# Recognizing Ribosomal Protein L19 with a Nanobody

An exposed protein strand poses a mixed chemical problem. Its backbone offers hydrogen bonds, its aliphatic side chains offer nonpolar surface, and its charged groups are costly to take out of water. The site considered here, on bacterial 50S ribosomal protein L19, has all of these features, with leucine and isoleucine lying among lysines.

Target sequence: MNRELNFKVGDIIKVHQRISEGDKTRIQIFEGAVLSIRGRGENKMFTVRKLVGDIAVERIFPLNSPNIEKILIKGQIKQKVTRSKLYFLRHSLQ

Starting nanobody: EVQLVESGGGLVQAGGSLRLSCVASGITIEYNAMAWYRQPPGNERDWVATIDPTGAYYADSVKGRFTVSRDNAKNTLYLQMNSLEPEDTATYYCWDNDNAIWGQGTLVTVSS

Predicted structure:
Amino acid sequence: MNRELNFKVGDIIKVHQRISEGDKTRIQIFEGAVLSIRGRGENKMFTVRKLVGDIAVERIFPLNSPNIEKILIKGQIKQKVTRSKLYFLRHSLQ
Amino acid sequence: EVQLVESGGGLVQAGGSLRLSCVASGITIEYNAMAWYRQPPGNERDWVATIDPTGAYYADSVKGRFTVSRDNAKNTLYLQMNSLEPEDTATYYCWDNDNAIWGQGTLVTVSS
């Protein structure tokens, strides 16, 4: 099972995760900007960052995680981004 | 058996309009997250627009000029493209995000 990578660093994405709560499963959405995409082949990982108030929340997802139902793009950050720029912004917002 | 087929591409002068269609067969797209992408000549495929049950979303470069919509009775996704510019020249692809299926693409050429 290989998920196609159709988003890139700087995209604002919604990651739809399957979450187990006791006997039930629900979808939890983690929405944020893609900071990085790393790794090769089946081991690709991507990092998504959002702000909850003043607190930065970052999550790292395996691209091929069976717990991800779907990933969709809903926007892009307003400035042109490289990995270096997103990394810099992360450290500046600490 | 499961297909997305784009149509409506062609040659158009700058400032003109086109409406692209993406007809789905073998699946129902009514509640799916659907998207349009485009690939300019010699460049990578770029996201253009997404539509899902919560709304429609657009790349900054097309906001205000393009509108994504769907007709559930015809099982069809649309992209209305207005105020076309030469930089909109690309092959446009329909994407069903829920089923991970691409269409074959339709070429749009915008001449100055």

All structures and binding effects described here are computed, and none has been measured. Residues are numbered sequentially along each chain, without an antibody numbering scheme.

In the starting model, the nanobody's complementarity-determining regions (CDRs) and framework meet the target strand from Lys70 to Gln76, nearby Lys14, and a loop bearing Glu4, Asn6 and Lys8. Each candidate is compared with the parent sequence, meaning the best design so far.

## Asp52Glu

Asp52 in CDR2 forms a salt bridge with target Lys14. Lengthening it to glutamate gives a predicted gain, and this candidate becomes the parent sequence. Glu52 keeps the bridge and also rests against target Leu72. The extra methylene probably adds nonpolar contact while leaving the carboxylate within reach of the lysine.

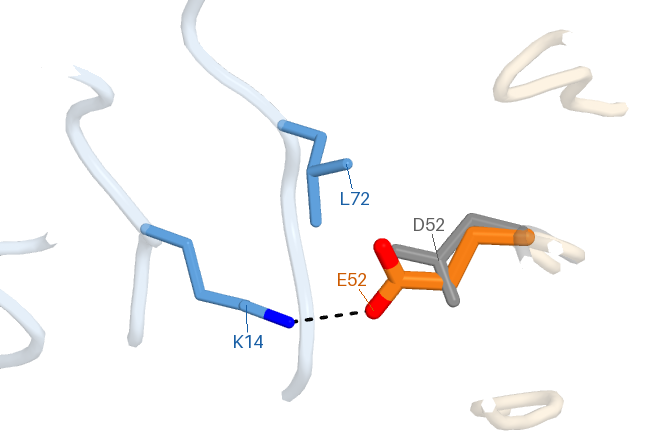
Asp52Glu beside target Lys14 and Leu72, with the old side chain gray, the new one orange and target residues blue. These views use one predicted model apiece and draw its polar contacts as dashes; the text follows the consensus of the predictions, so the two can differ.

## Asn32His

Histidine replaces Asn32, a CDR1 residue with no lasting target contact. Predicted binding is essentially unchanged, and the parent sequence stays. The imidazole finds no partner either.

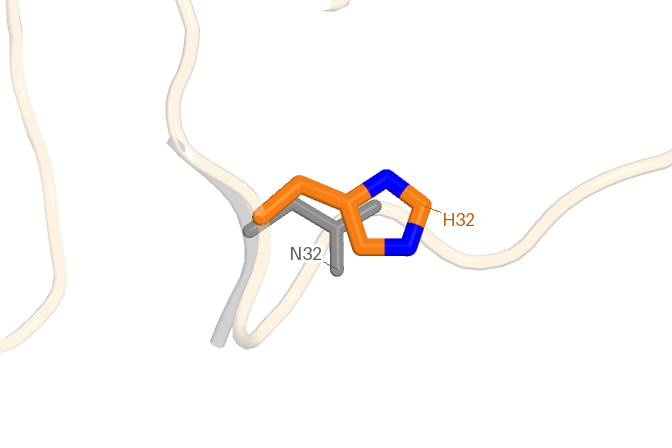
Asn32His, with no target residue near enough to draw.

## Tyr57His

Tyr57 in CDR2 lies against target Lys74. Exchanging it for histidine is predicted to diminish binding sharply. His57 still touches the lysine, but its smaller, more polar ring may cover the lysine's hydrocarbon stem less well.

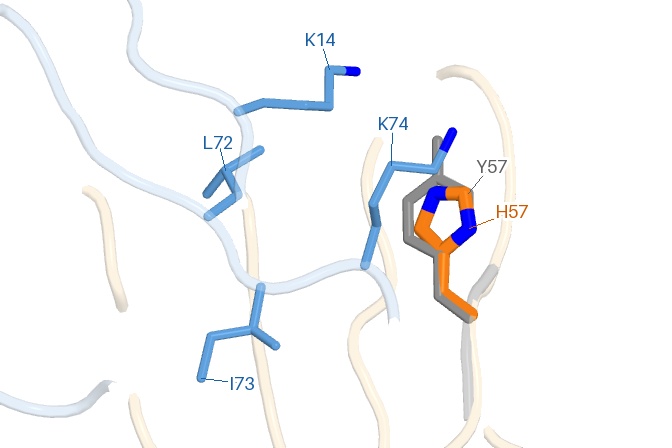
Tyr57His with target Lys14, Leu72, Ile73 and Lys74.

## Glu30Ser

Glu30 in CDR1, which does not engage the target, becomes serine. The mutation is predicted to be tolerated but is not retained. Ser30 is equally unengaged, suggesting that this charge matters little despite the target's lysines.

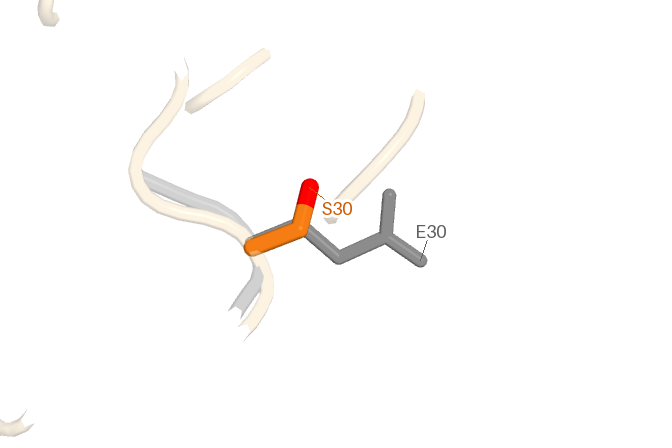
Glu30Ser, with no target residue in drawing range.

## Thr50Arg

Thr50 in CDR2 hydrogen-bonds to the backbone of target Ile73. Arginine here is strongly disfavored by the calculation, which yields no reliable arrangement of the complex. A long cation probably cannot fit where threonine closely approaches the strand, and nearby target lysines may repel it.

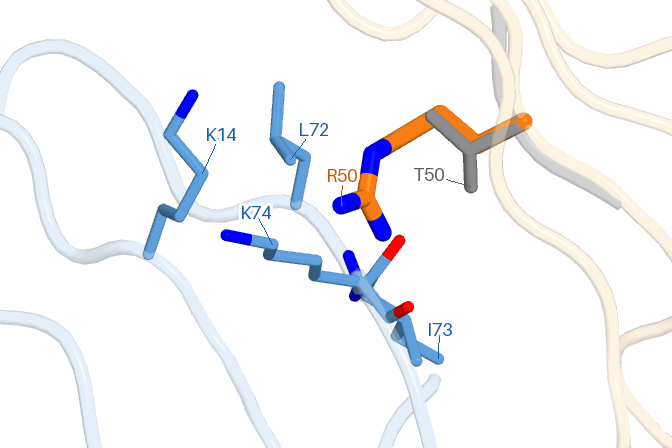
Thr50Arg laid onto the parent's pose, with target Lys14, Leu72, Ile73 and Lys74.

## Ala59Gln

Glutamine replaces Ala59, a CDR2 residue that grazes target Gln76. There is no appreciable predicted gain or loss, so alanine stays. Despite its greater reach, Gln59 makes only the same marginal contact.

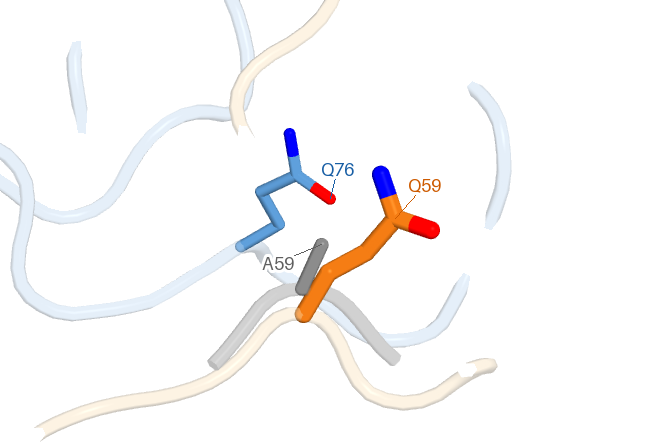
Ala59Gln beside target Gln76.

## Ala56Thr

Ala56 in CDR2 has no regular partner on the target. With threonine, predicted binding is about the same, and the parent sequence is kept. Thr56 also stays free of the target, so its hydroxyl and methyl groups apparently add little.

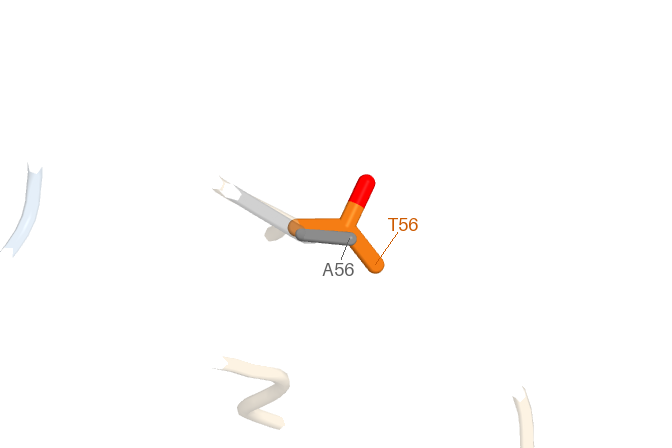
Ala56Thr, with no target residue close enough to show.

## Thr54Trp

Thr54 in CDR2, which brushes target Lys14, is enlarged to tryptophan. The result is a predicted loss. The indole establishes no stable contact, and its bulk may instead disturb the loop that presents binder Glu52.

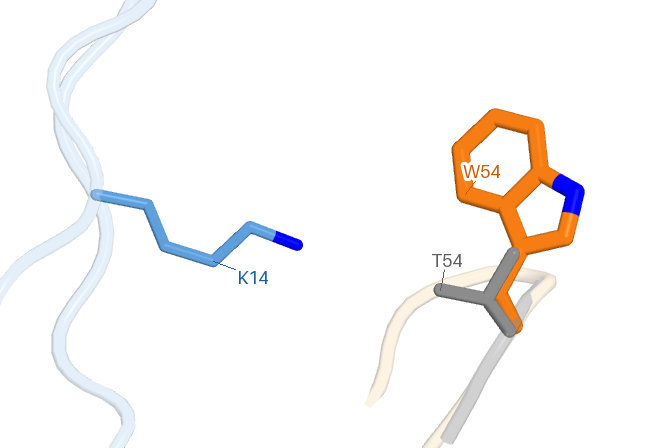
Thr54Trp near target Lys14.

## Asn97Asp

Asn97 in CDR3 touches target Leu72 and hydrogen-bonds to the backbone of target Ile71. Conversion to aspartate is predicted to be damaging. Asp97 keeps the leucine contact but loses the hydrogen bond. A likely cost is the partial desolvation of a charge beside nonpolar surface.

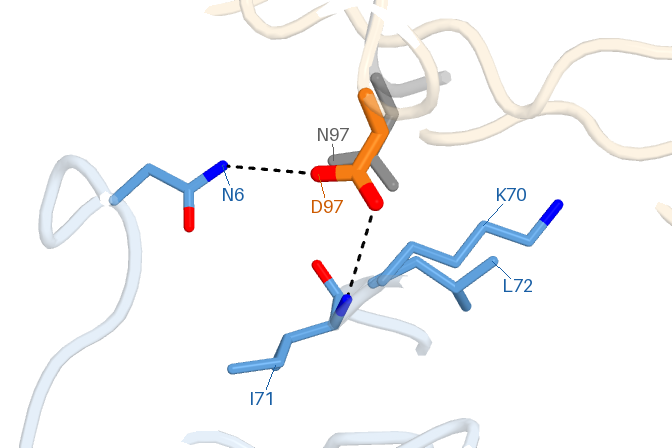
Asn97Asp with target Asn6, Lys70, Ile71 and Leu72.

## Asp98Ser

Serine replaces Asp98, the CDR3 residue that forms a salt bridge with target Lys70. Predicted binding is reduced. Ser98 holds no persistent contact, which points to the missing ion pair as the cause.

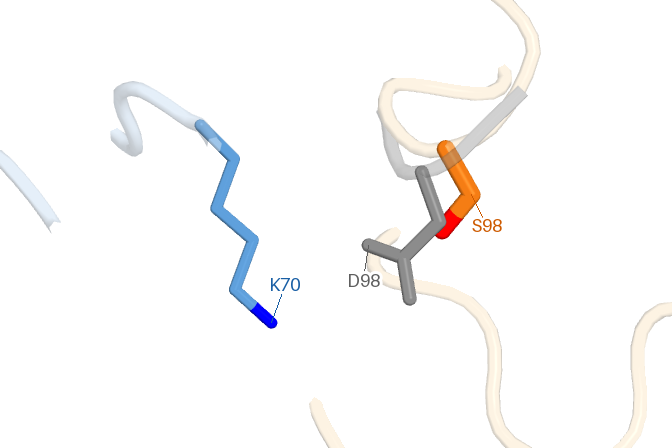
Asp98Ser near target Lys70.

## Glu52Ile

Binder Glu52 pairs with target Lys14 and touches target Leu72. Substituting isoleucine brings a large predicted loss, and the nanobody can no longer be placed with confidence. A branched hydrocarbon might suit the leucine, but it presumably leaves the lysine's charge uncompensated.

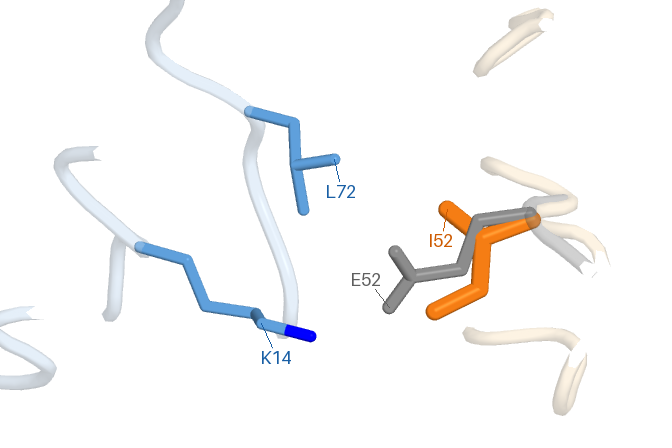
Glu52Ile laid onto the parent's pose, with target Lys14 and Leu72.

## Tyr57Asp

This candidate puts aspartate in place of binder Tyr57, whose ring meets target Lys74. The calculation strongly disfavors it. Asp57 nevertheless touches Lys74 and forms a salt bridge with it, and binder Glu52 gains a bridge to the same lysine. These ion pairs apparently cannot repay the loss of aromatic surface.

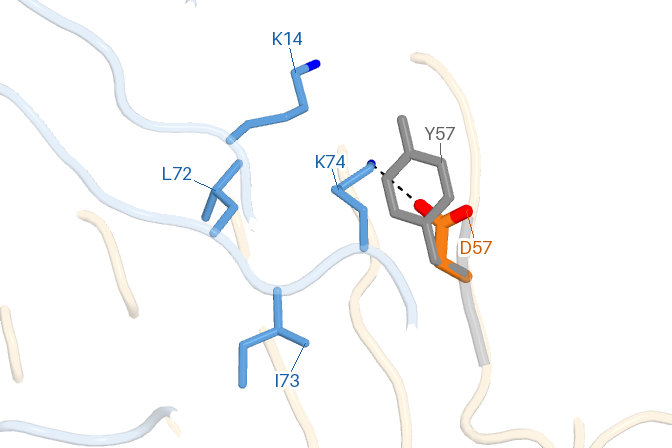
Tyr57Asp with target Lys14, Leu72, Ile73 and Lys74.

## Tyr57Trp

Tryptophan now replaces the tyrosine lying against target Lys74. The mutation is predicted to diminish binding, though less than histidine or aspartate. Trp57 preserves the contact, so a broad aromatic face may be a partial substitute even when its shape fits less well.

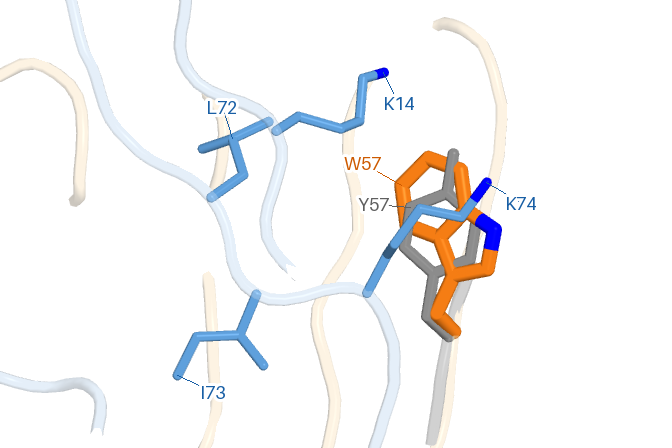
Tyr57Trp with target Lys14, Leu72, Ile73 and Lys74.

## Tyr57Pro

Binder Tyr57, the neighbor of target Lys74, becomes proline. Predicted binding is greatly reduced. Pro57 still reaches the lysine, but its small ring lacks an aromatic face and may distort the CDR2 backbone.

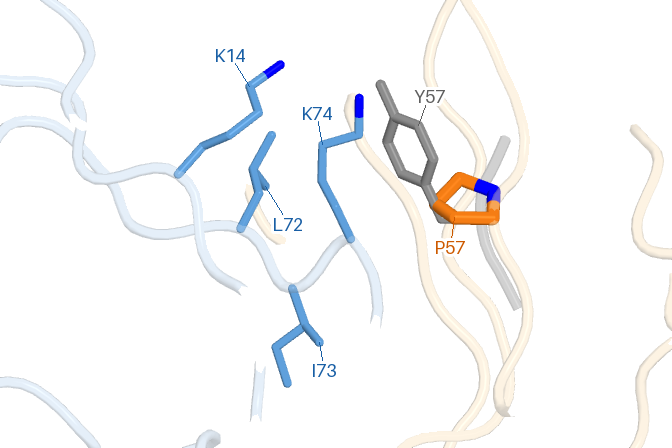
Tyr57Pro with target Lys14, Leu72, Ile73 and Lys74.

## Trp95Ala

In the parent sequence, Trp95 of CDR3 only skims target Glu4 and Asn6. Truncation to alanine is predicted to be severely damaging.

Ala95 has no sustained contact, and its neighbors change partners. Binder Asn97 loses its hydrogen bond to target Ile71 and leans on target Lys70. Binder Asp98 switches its salt bridge from target Lys70 to Arg3, while binder Asn99 meets target Asn6. The indole therefore seems to hold CDR3 in position.

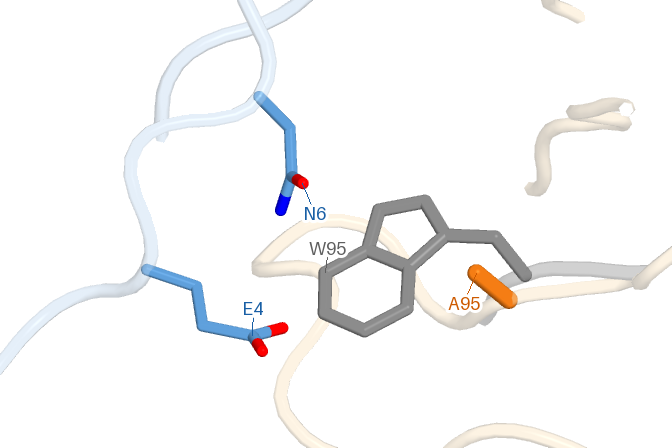
Trp95Ala near target Glu4 and Asn6.

## Glu52Gln

Glutamine replaces binder Glu52, which bridges to target Lys14 and rests on target Leu72. A large predicted loss follows, with no dependable binding geometry. Because the amide is nearly the same size as the carboxylate, charge is probably the decisive property.

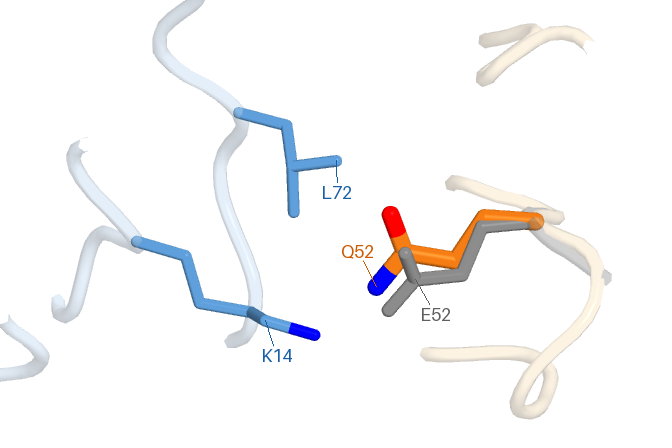
Glu52Gln laid onto the parent's pose, with target Lys14 and Leu72.

## Asn99Lys

Asn99 in CDR3, without a consistent target contact in the parent sequence, becomes lysine. The change is predicted to be tolerated, with no advantage to carry forward. Lys99 also lacks a partner and presumably stays solvated.

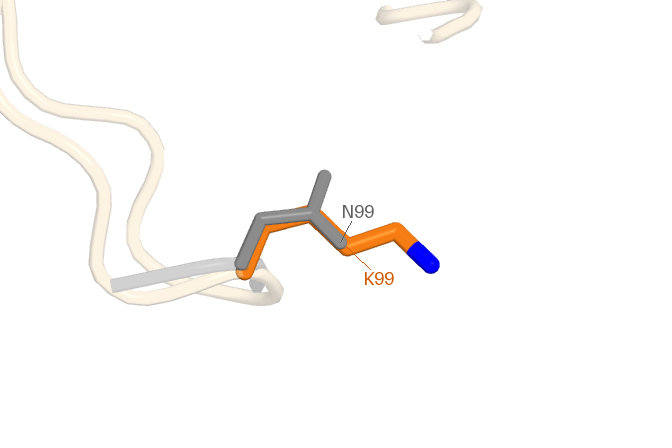
Asn99Lys, with no target residue near enough to draw.

## Tyr57Lys

Lysine takes the place of binder Tyr57 opposite target Lys74. This candidate is heavily disfavored by the calculation, and its bound position is uncertain. Loss of the ring, compounded by repulsion between the lysines, is a plausible explanation.

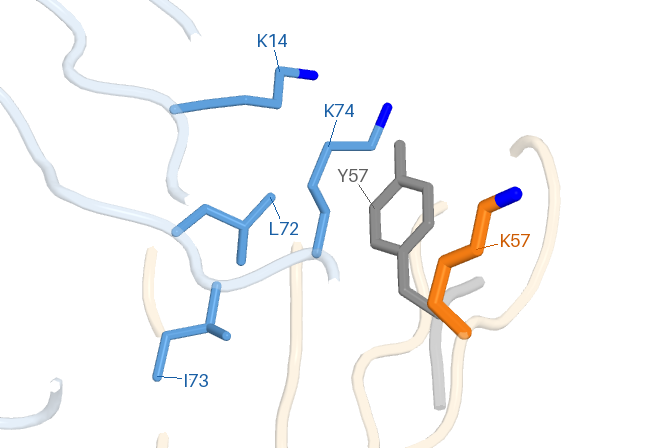
Tyr57Lys laid onto the parent's pose, with target Lys14, Leu72, Ile73 and Lys74.

## Asn97Thr

Threonine replaces binder Asn97, which touches target Leu72 and hydrogen-bonds to the target's Ile71 backbone. The mutation is predicted to boost binding and joins the parent sequence.

Thr97 gives up the hydrogen bond but nestles against both Lys70 and Leu72 of the target. Binder Thr50 gains contact with Leu72 and binder Asp98 settles against Lys70, although binder Tyr37 loses its hydrogen bond to the target's Asn6 side chain. Closer packing around a compact, neutral residue appears to outweigh the lost bonds. This also suggests that aspartate's problem here is chiefly its charge.

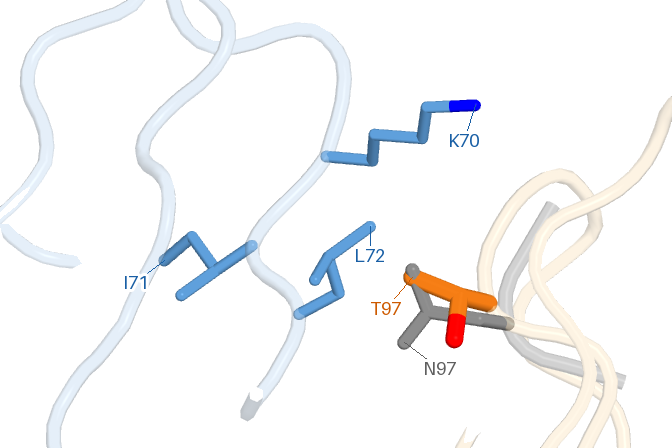
Asn97Thr with target Lys70, Ile71 and Leu72.

## The resulting nanobody

The best design combines Asp52Glu and Asn97Thr. It shows a large predicted gain over the starting nanobody, and its interface is modelled with confidence.

Final sequence: EVQLVESGGGLVQAGGSLRLSCVASGITIEYNAMAWYRQPPGNERDWVATIEPTGAYYADSVKGRFTVSRDNAKNTLYLQMNSLEPEDTATYYCWDTDNAIWGQGTLVTVSS

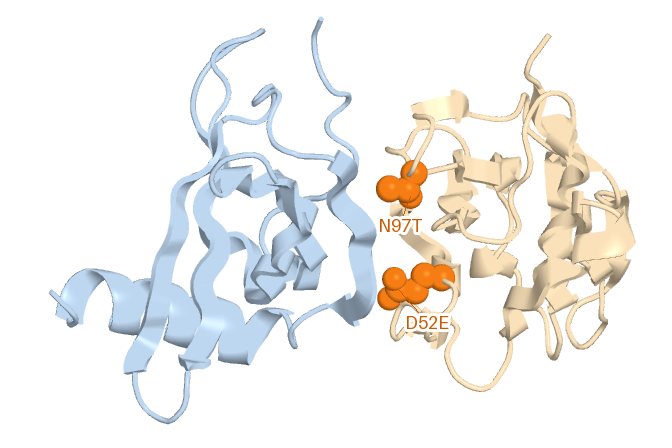
The final complex, with the target pale blue, the binder pale orange and the mutated side chains Glu52 and Thr97 as orange spheres.

## What the site asks of a binder

The predictions favor matching each target lysine with its own kind of partner. Target Lys14 calls for a carboxylate at binder position 52, preferably glutamate, and target Lys70 for aspartate at 98. Target Lys74 is best served, among the residues tried, by tyrosine at 57, even over an acid that forms a salt bridge.

Along the strand, compact neutral side chains are favored. Binder Ala33, Thr50 and Thr97 gather around target Leu72, and Thr50 hydrogen-bonds to the target backbone. Binder Trp95 touches target Asn6 and appears to support CDR3. The framework, untested by mutation, completes the modelled interface: Tyr37 meets target Asn6 and Ile73, Trp47 covers target Ile73 through Gln76, the Asp60 backbone bonds to target Gln76, and Trp102 bonds to target Glu4.

The calculations argue against removing the binder's acids at 52 and 98, replacing Tyr57, truncating Trp95, or introducing arginine at 50, tryptophan at 54 or aspartate at 97. The mutations tried at binder positions 30, 32, 56, 59 and 99, which have little or no target contact, leave predicted binding about where it is.